# Nanobody design review: a DUF3006 family protein from Halocatena

Target sequence: MTEYRVSFDAIEDEVAKLILYKDGEFQEHLRYRIEELPDGAERNHLGGDFRPEFDDEGTITALHYDEELSERKREEAKEGVKRFKEKLEDS

Starting nanobody, numbered sequentially along the chain: QVQLQESGGGLVQAGGSLRLSCAASGRTFSIGTMGWFRQAPGTEREFVAAILRRFEITYYADSVKGRFTISIDKAKNTVYLQMNSLKPEDTAVYYCAASESGHPSPDYDYWGQGTQVTVSS

Predicted starting complex, target first:
């Protein structure tokens, strides 16, 4: 079963920068003007993760914010930081 | 290809404060991590602070924790280092660094030219 995830990574000059993943692997950088974000995504979702909805042509038509997924990804990043910091202190 | 330019260095008395800035230009949307390193004469370059761009998760060397604060303005791709309670031991050239990795790494892909911070007693 194919799973897609979209992360909302940055806003730069009113352009949202997102990344599409397929089965956990990077697929594509996505760029939308903030006012043109797919349905369900807003500026205040910056840093969050979504489940995308596609039309028949493979174009994203909606982004469904997933709070639990977003929290899990943030915790994974925090854990990575802790491991990195521990390595610095051991030197 | 990313270019980093530091600013805000200078001479300050012990106990004082400085704020460093690092402006990124070029292909900046690929940047995942930004941070600061420093090097004093006769020493190895040492990690100071870094921030994961997406989550704005910060981390610091123990020697600066509680005194220094890193922050980022994603809209301008500028990272800041607020340095408070400065000590003579903080005297160094401070380098901005950036990585395409969204995960912590000892290896950074891009480096600035450095800005001198001198703390007098």
């Amino acid at each position: 079963m194919t799973e897609y995830r979209v992360s909302f990574d940055a806003i730069e000059d009113e352009v949202a920068k997102l990344i599409l993943y397929k089965d956990g692997e990077f697929q594509e950088h996505l760029r939308y003007r903030i006012e043109e974000l797919p349905d369900g995504a807003e500026r205040n979702h910056l840093g969050g993760d979504f489940r995308p909805e596609f039309d028949d042509e493979g174009t994203i038509t909606a982004l469904h914010y997933d709070e639990e997924l977003s929290e899990r990804k943030r915790e994974e990043a925090k854990e990575g930081v802790k491991r990195f910091k521990e390595k610095l202190e051991d030197s | 290809q990313v270019q980093l330019q530091e600013s805000g260095g200078g001479l300050v008395q012990a106990g004082g404060s400085l704020r460093l800035s690092c402006a990124a230009s070029g292909r900046t949307f690929s940047i995942g991590t930004m941070g600061w390193f420093r090097q004093a004469p006769g020493t190895e370059r040492e990690f100071v602070a870094a921030i994961l761009r997406r989550f704005e998760i910060t981390y610091y060397a123990d020697s600066v924790k509680g005194r220094f604060t890193i922050s980022i303005d994603k809209a301008k791709n500028t990272v800041y280092l607020q340095m408070n309670s400065l000590k003579p031991e903080d005297t160094a050239v401070y380098y901005c660094a950036a990585s395409e990795s969204g995960h912590p790494s000892p290896d950074y892909d891009y480096w600035g030219q450095g800005t001198q911070v001198t703390v007098s007693s």

All structures and effects on binding described here were computational predictions, not measurements.

## Trial 1: F29Y

F29Y added a hydroxyl to a ring in the binder's CDR1 that rested against target K17. With this edit, the complex was predicted to hold about as before, and the starting design remained the template, the base for further edits. Y29 lay against target H29 instead, and binder R53 was no longer near the like charge of K17, changes that apparently brought no net benefit.

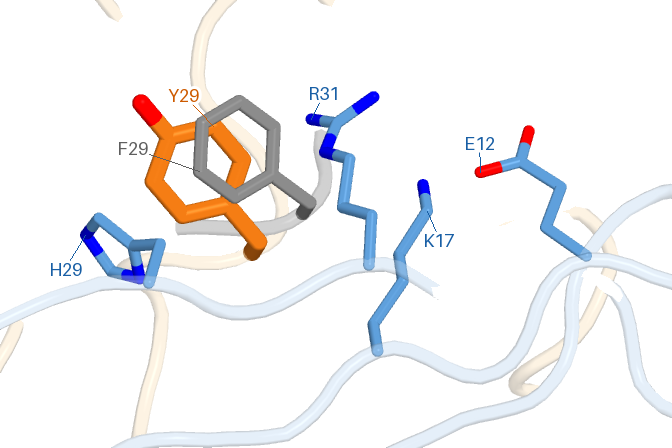
F29Y near target E12, K17, H29 and R31, with the old side chain in gray, the new one in orange and target residues in blue. Each close-up shows one of several predicted models, with close polar atoms joined by dashes; the discussion ignores those that don't recur across predictions.

## Trial 2: F29P

F29P replaced the same ring, which lay on target K17, with proline. The edit made the nanobody a better predicted binder and entered the template. P29 only grazed target H29, while binder T28 lost its hydrogen bond to target E12 and binder P106 left target F84. The contacts did not explain the gain, although proline may have favored a useful loop shape.

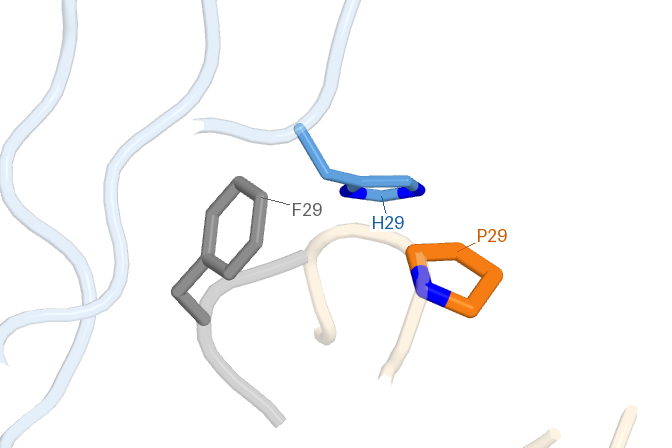
F29P near target H29, with the old binder laid onto the new pose.

## Trial 3: I57M

Binder I57, in CDR2, sat against K78 in a helical part of the target, and I57M gave it a longer, unbranched side chain. The variant was predicted to bind far worse and was dropped. It could not be placed reliably on the target, so no new contacts could be read. Possibly the compact, branched isoleucine fitted the helix better than flexible methionine.

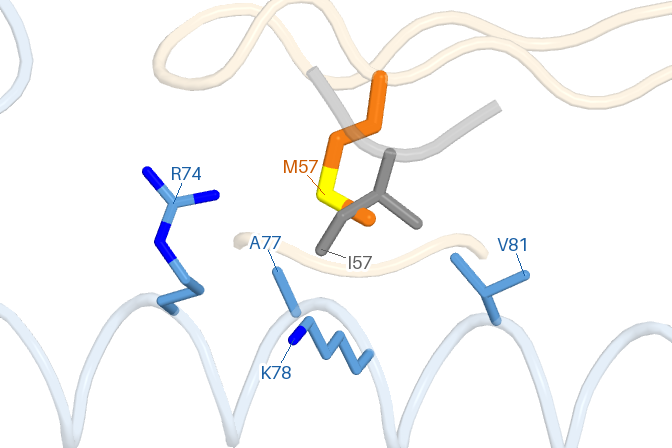
I57M with target R74, A77, K78 and V81.

## Trial 4: P29S, R53Y and Y59N

These edits replaced binder P29, which brushed target H29; R53, which lightly touched target D9 and A10; and Y59, whose ring lay on target V81 and F84. Owing to the combination, the modelled complex weakened, and the template stayed unchanged. No dependable pose emerged. A backbone restraint, a positive charge and an aromatic contact had gone together, so no single edit could be blamed.

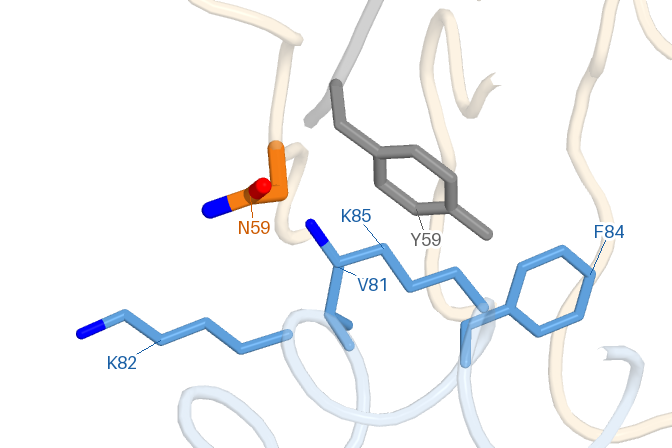
Y59N with target V81, K82, F84 and K85.

## Trial 5: R54F, F55L and G102A

R54F removed a binder arginine that formed a salt bridge with target D49 and a hydrogen bond to the backbone of target G47. F55L shrank a side chain lying on target K73, R74 and A77, and G102A added a methyl at a CDR3 position without a steady partner.

Together they made predicted binding far worse, and none was kept. The pose was uncertain. Loss of the salt bridge or of the ring at position 55 was a plausible cause, but this trial did not separate the edits.

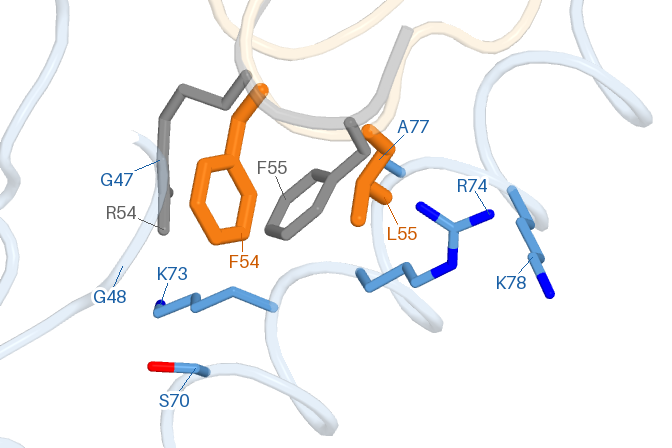
R54F and F55L near target G47, G48, K73, R74 and A77, with the variant laid onto the earlier design's pose.

## Trial 6: F55W

F55W enlarged the binder ring that lay across target K73, R74 and A77. The variant was predicted to bind better and became the template. W55 kept the same three partners, though without the earlier backbone hydrogen bond to R74, and binder P106 regained target F84. The broader indole probably covered more of the surface formed by the alanine and the nonpolar stems of the two basic residues.

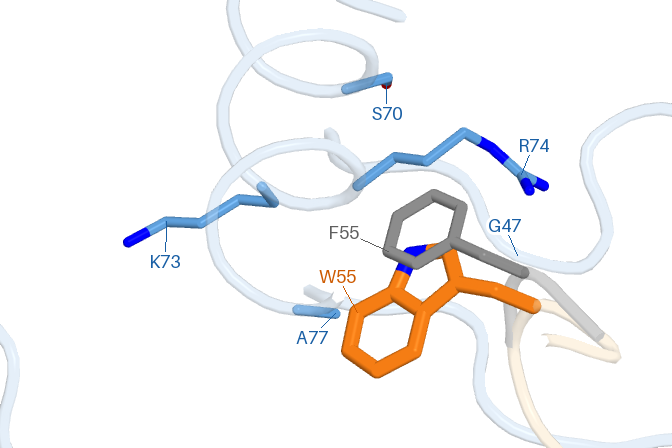
F55W with target G47, S70, K73, R74 and A77.

## Trial 7: T28N

Binder T28 had no lasting contact with the target in this template, and T28N exchanged its hydroxyl-bearing side chain for an amide. The edit left the computed strength of the complex about the same and was not adopted. N28 found no steady partner either, which likely explained the indifference.

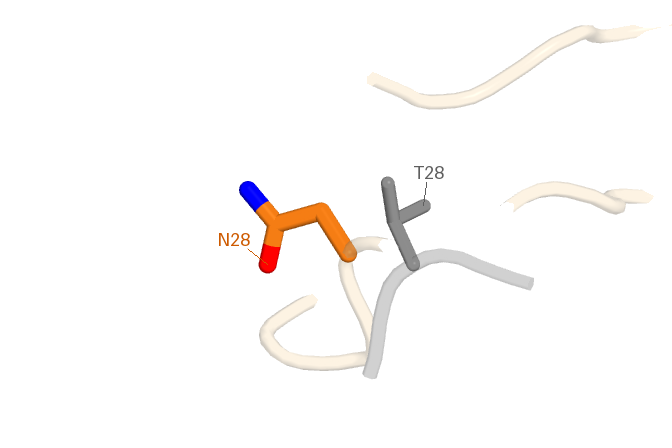
T28N, with no target residue close enough to be drawn.

## Trial 8: R54Y

R54Y put tyrosine in place of the binder arginine, which now formed salt bridges with target D9 and D49 and hydrogen bonds to the backbone of G47 and G48, despite lying near target R5. This made the nanobody a far worse predicted binder, and the template kept R54. No reliable binding arrangement was found. A neutral hydroxyl presumably could not stand in for a positive charge beside two aspartates.

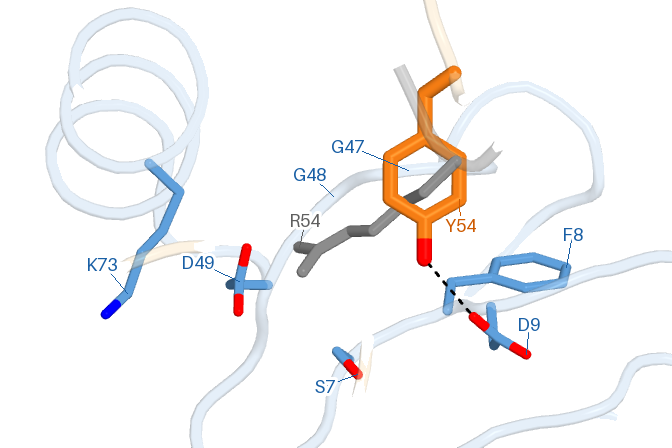
R54Y with target S7, D9, G47, G48, D49 and K73.

## Trial 9: R54F

R54F, this time alone, replaced the binder's partner for target D9 and D49 with a nonpolar ring. The variant was predicted to bind far worse and was discarded. Its placement was unresolved, but phenylalanine could supply neither salt bridges nor side-chain hydrogen bonds. This suggested that R54F could have sufficed for the loss in trial 5, without clearing the other two edits.

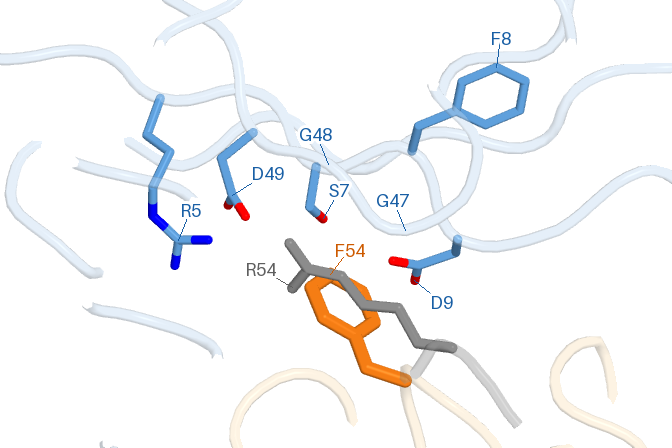
R54F with target R5, S7, D9, G47, G48 and D49.

## Trial 10: R54I

R54I placed a shorter, branched hydrocarbon where the binder arginine reached the target's aspartates and glycine backbone. Owing to this edit, the modelled complex weakened greatly, and R54 stayed. Again there was no trustworthy pose. Because an aliphatic residue had failed as the rings did, lost charge and hydrogen bonding seemed a likelier cause than aromatic bulk.

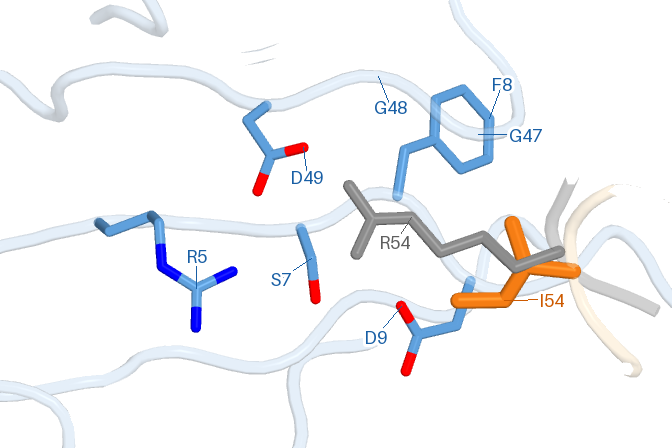
R54I with target R5, S7, D9, G47, G48 and D49.

## Trial 11: T28W

T28W introduced a large indole at a binder position with no stable target contact. It made no clear difference to predicted binding, and the template retained threonine. W28 just reached target R31, suggesting that this position was too peripheral for added bulk to bury much surface.

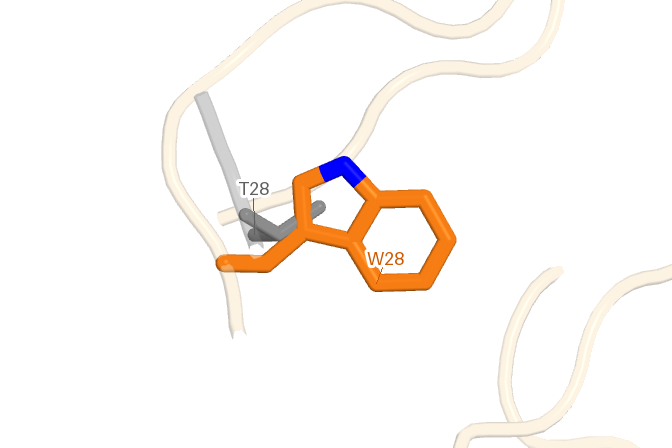
T28W, with no target residue near enough to be drawn.

## Trial 12: R54K, Y59A and P106L

R54K shortened the binder's positive side chain at target D9, D49, G47 and G48. Y59A removed a ring lying on target V81, F84 and K85, and P106L replaced a CDR3 proline that touched F84. The triple variant was predicted to bind better, and all three edits entered the template.

K54 kept the D49 salt bridge and gained a hydrogen bond to target S7. It still lay against D9, G47 and G48, but without arginine's polar bonds to them. A59 only skimmed V81 and K85, whereas L106 covered V81 and F84, and binder S101 gained contact with target I19. Leucine may have taken over the hydrophobic patch from tyrosine while lysine preserved the charge, but no edit could be credited alone.

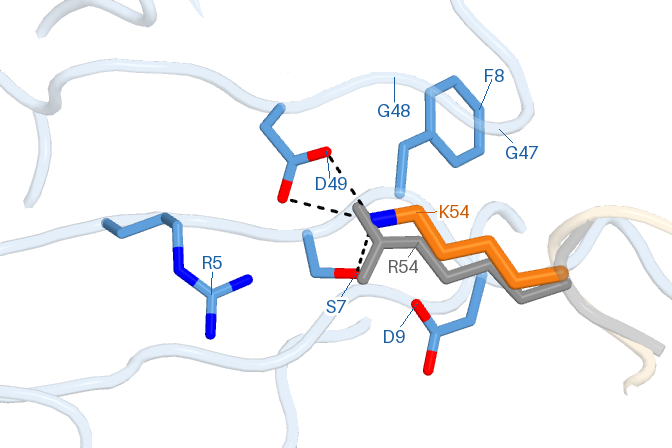
R54K with target R5, S7, D9, G47, G48 and D49.

## Trial 13: L106K

L106K put a charge on the binder residue covering target V81 and F84. With this edit, the predicted complex weakened sharply, so L106 was retained. K106 made no steady contact, and the binder shifted, losing the salt bridge between its R53 and target E12 and the contact between its S101 and target I19. The nonpolar patch probably could not compensate for taking a charged amine out of water.

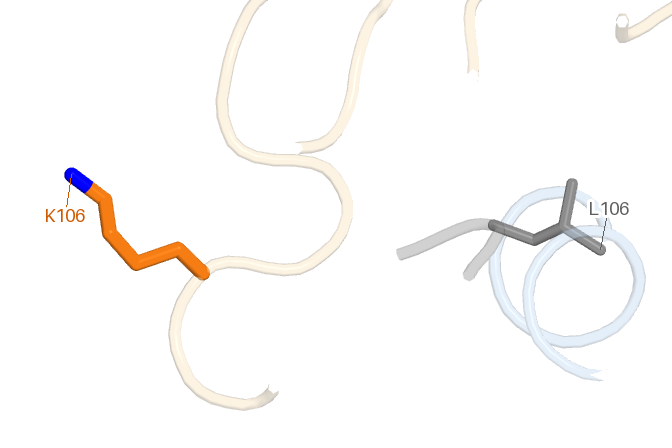
L106K, with the old binder laid onto the new pose and no target residue close enough to be drawn.

## Trial 14: I57M

I57M recurred on the newer template, where binder I57 rested on target A77 and K78. It made the nanobody a worse predicted binder and was not kept. M57 retained both partners and also reached target R74 and V81. Contacts elsewhere came and went, with binder K54 losing target D9. The wider reach did not explain the decline, which may have reflected methionine's flexibility or a disturbed CDR2 fit.

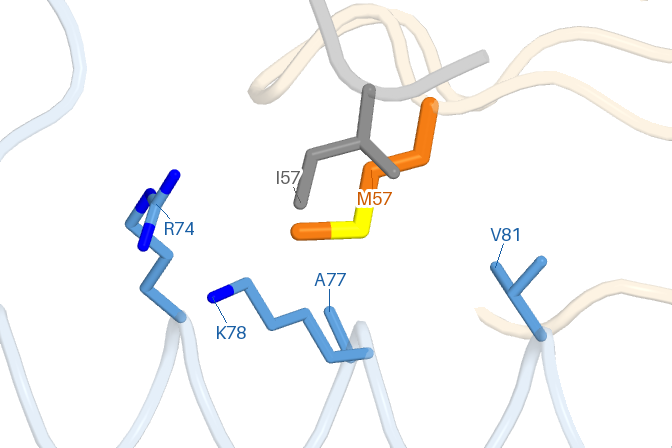
I57M beside target R74, A77, K78 and V81.

## Trial 15: G102P

G102P restricted the CDR3 backbone at a glycine that lightly touched target I19, Y21 and F26. The variant was expected to bind about as well, and the template was unchanged. P102 had no steady partner, and binder S101 lost target I19. Meanwhile, binder I57 and A59 settled against target V81 and F84, respectively, and binder N77 hydrogen-bonded to target E12. These gains and losses may have cancelled.

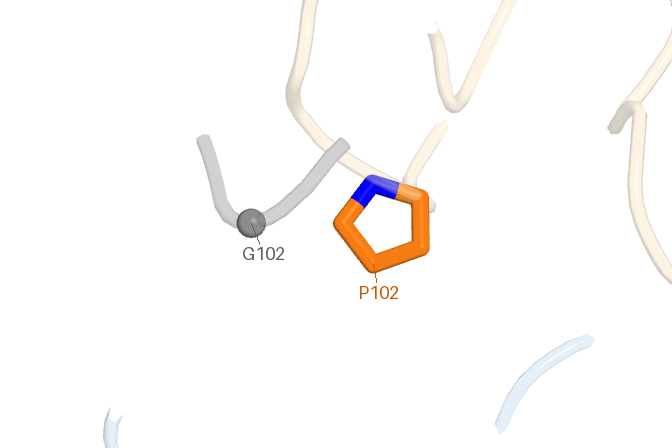
G102P, with the old binder laid onto the new pose and no target residue near enough to be drawn.

## Trial 16: I57P

I57P placed proline in CDR2 where isoleucine met target A77 and K78. Owing to the edit, the computed complex became far weaker, and I57 stayed. No pose was firm enough to interpret. Proline removed both the branched side chain and a backbone hydrogen-bond donor, and may have distorted the segment carrying binder K54 and W55.

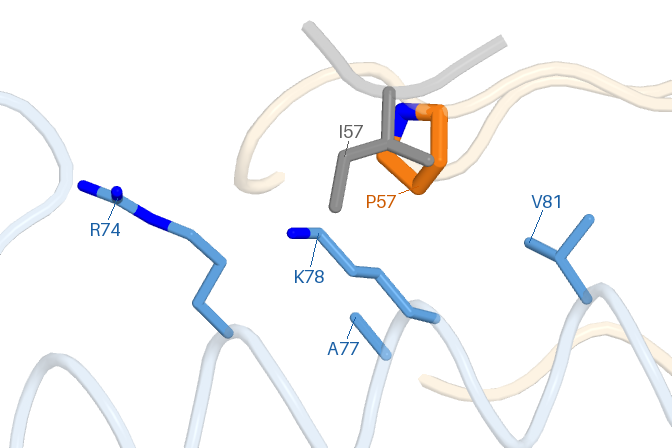
I57P with target R74, A77, K78 and V81.

## Trial 17: G26Y, S30D and I57M

G26Y added a ring at a binder position with no steady contact, S30D put an acid where serine grazed target K17 and R31, and I57M again altered the residue on target A77 and K78. The set made predicted binding worse and was dropped. Y26 found no partner, D30 brushed target I19 and H29, M57 added target V81, and binder S101 lost I19. The decline resembled that from I57M alone on this template, so that edit could have accounted for it.

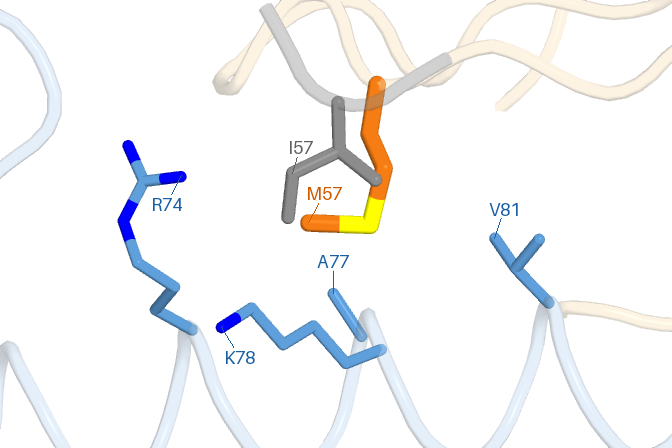
I57M near target R74, A77, K78 and V81.

## Trial 18: S30R

S30R placed a long, positive side chain where the binder serine faintly touched target K17 and R31. The variant was predicted to bind about as well and was not adopted. R30 lay against target F26 and H29, while binder S101 lost target I19. The new contacts apparently added little overall.

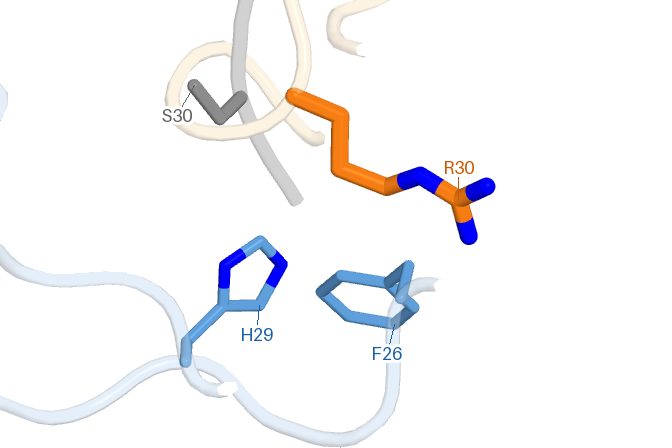
S30R near target F26 and H29, with the old binder laid onto the new pose.

## The final design

The best design was the template from trial 12, carrying F29P, R54K, F55W, Y59A and P106L. It was predicted to bind far better than the starting nanobody, with moderate confidence in the modelled interface.

Final sequence: QVQLQESGGGLVQAGGSLRLSCAASGRTPSIGTMGWFRQAPGTEREFVAAILRKWEITAYADSVKGRFTISIDKAKNTVYLQMNSLKPEDTAVYYCAASESGHPSLDYDYWGQGTQVTVSS

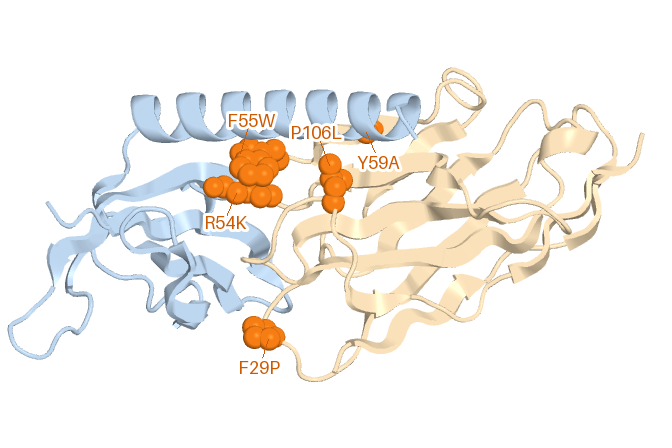
The whole final complex, with the target in pale blue, the binder in pale orange and side chains that differ from the start as orange spheres.

## What the predictions favored for this target

The predictions favored an interface carried mainly by CDR2. Binder position 54 needed a positive, hydrogen-bonding side chain facing target D9 and D49: arginine and lysine both served, whereas tyrosine, phenylalanine and isoleucine brought large predicted losses. Beside it, binder R53 paired with target E12, although it was never edited alone. Along the target helix, tryptophan was favored over phenylalanine at binder position 55, against K73, R74 and A77, and isoleucine was preferred at 57, against A77 and K78.

Farther along, target V81, F84 and L88 appeared to want nonpolar cover, supplied by binder L106 and the untested framework residue F47. The binder's ring at 59 was dispensable, at least alongside R54K and P106L. In CDR1, proline was favored at 29, while single edits at 28 and 30 changed little, as did proline at 102 in CDR3.

The predictions argued against uncharged replacements at 54, methionine or proline at 57, and lysine at 106. Extra contacts alone were a poor guide, since M57 touched more of the target yet lowered predicted binding.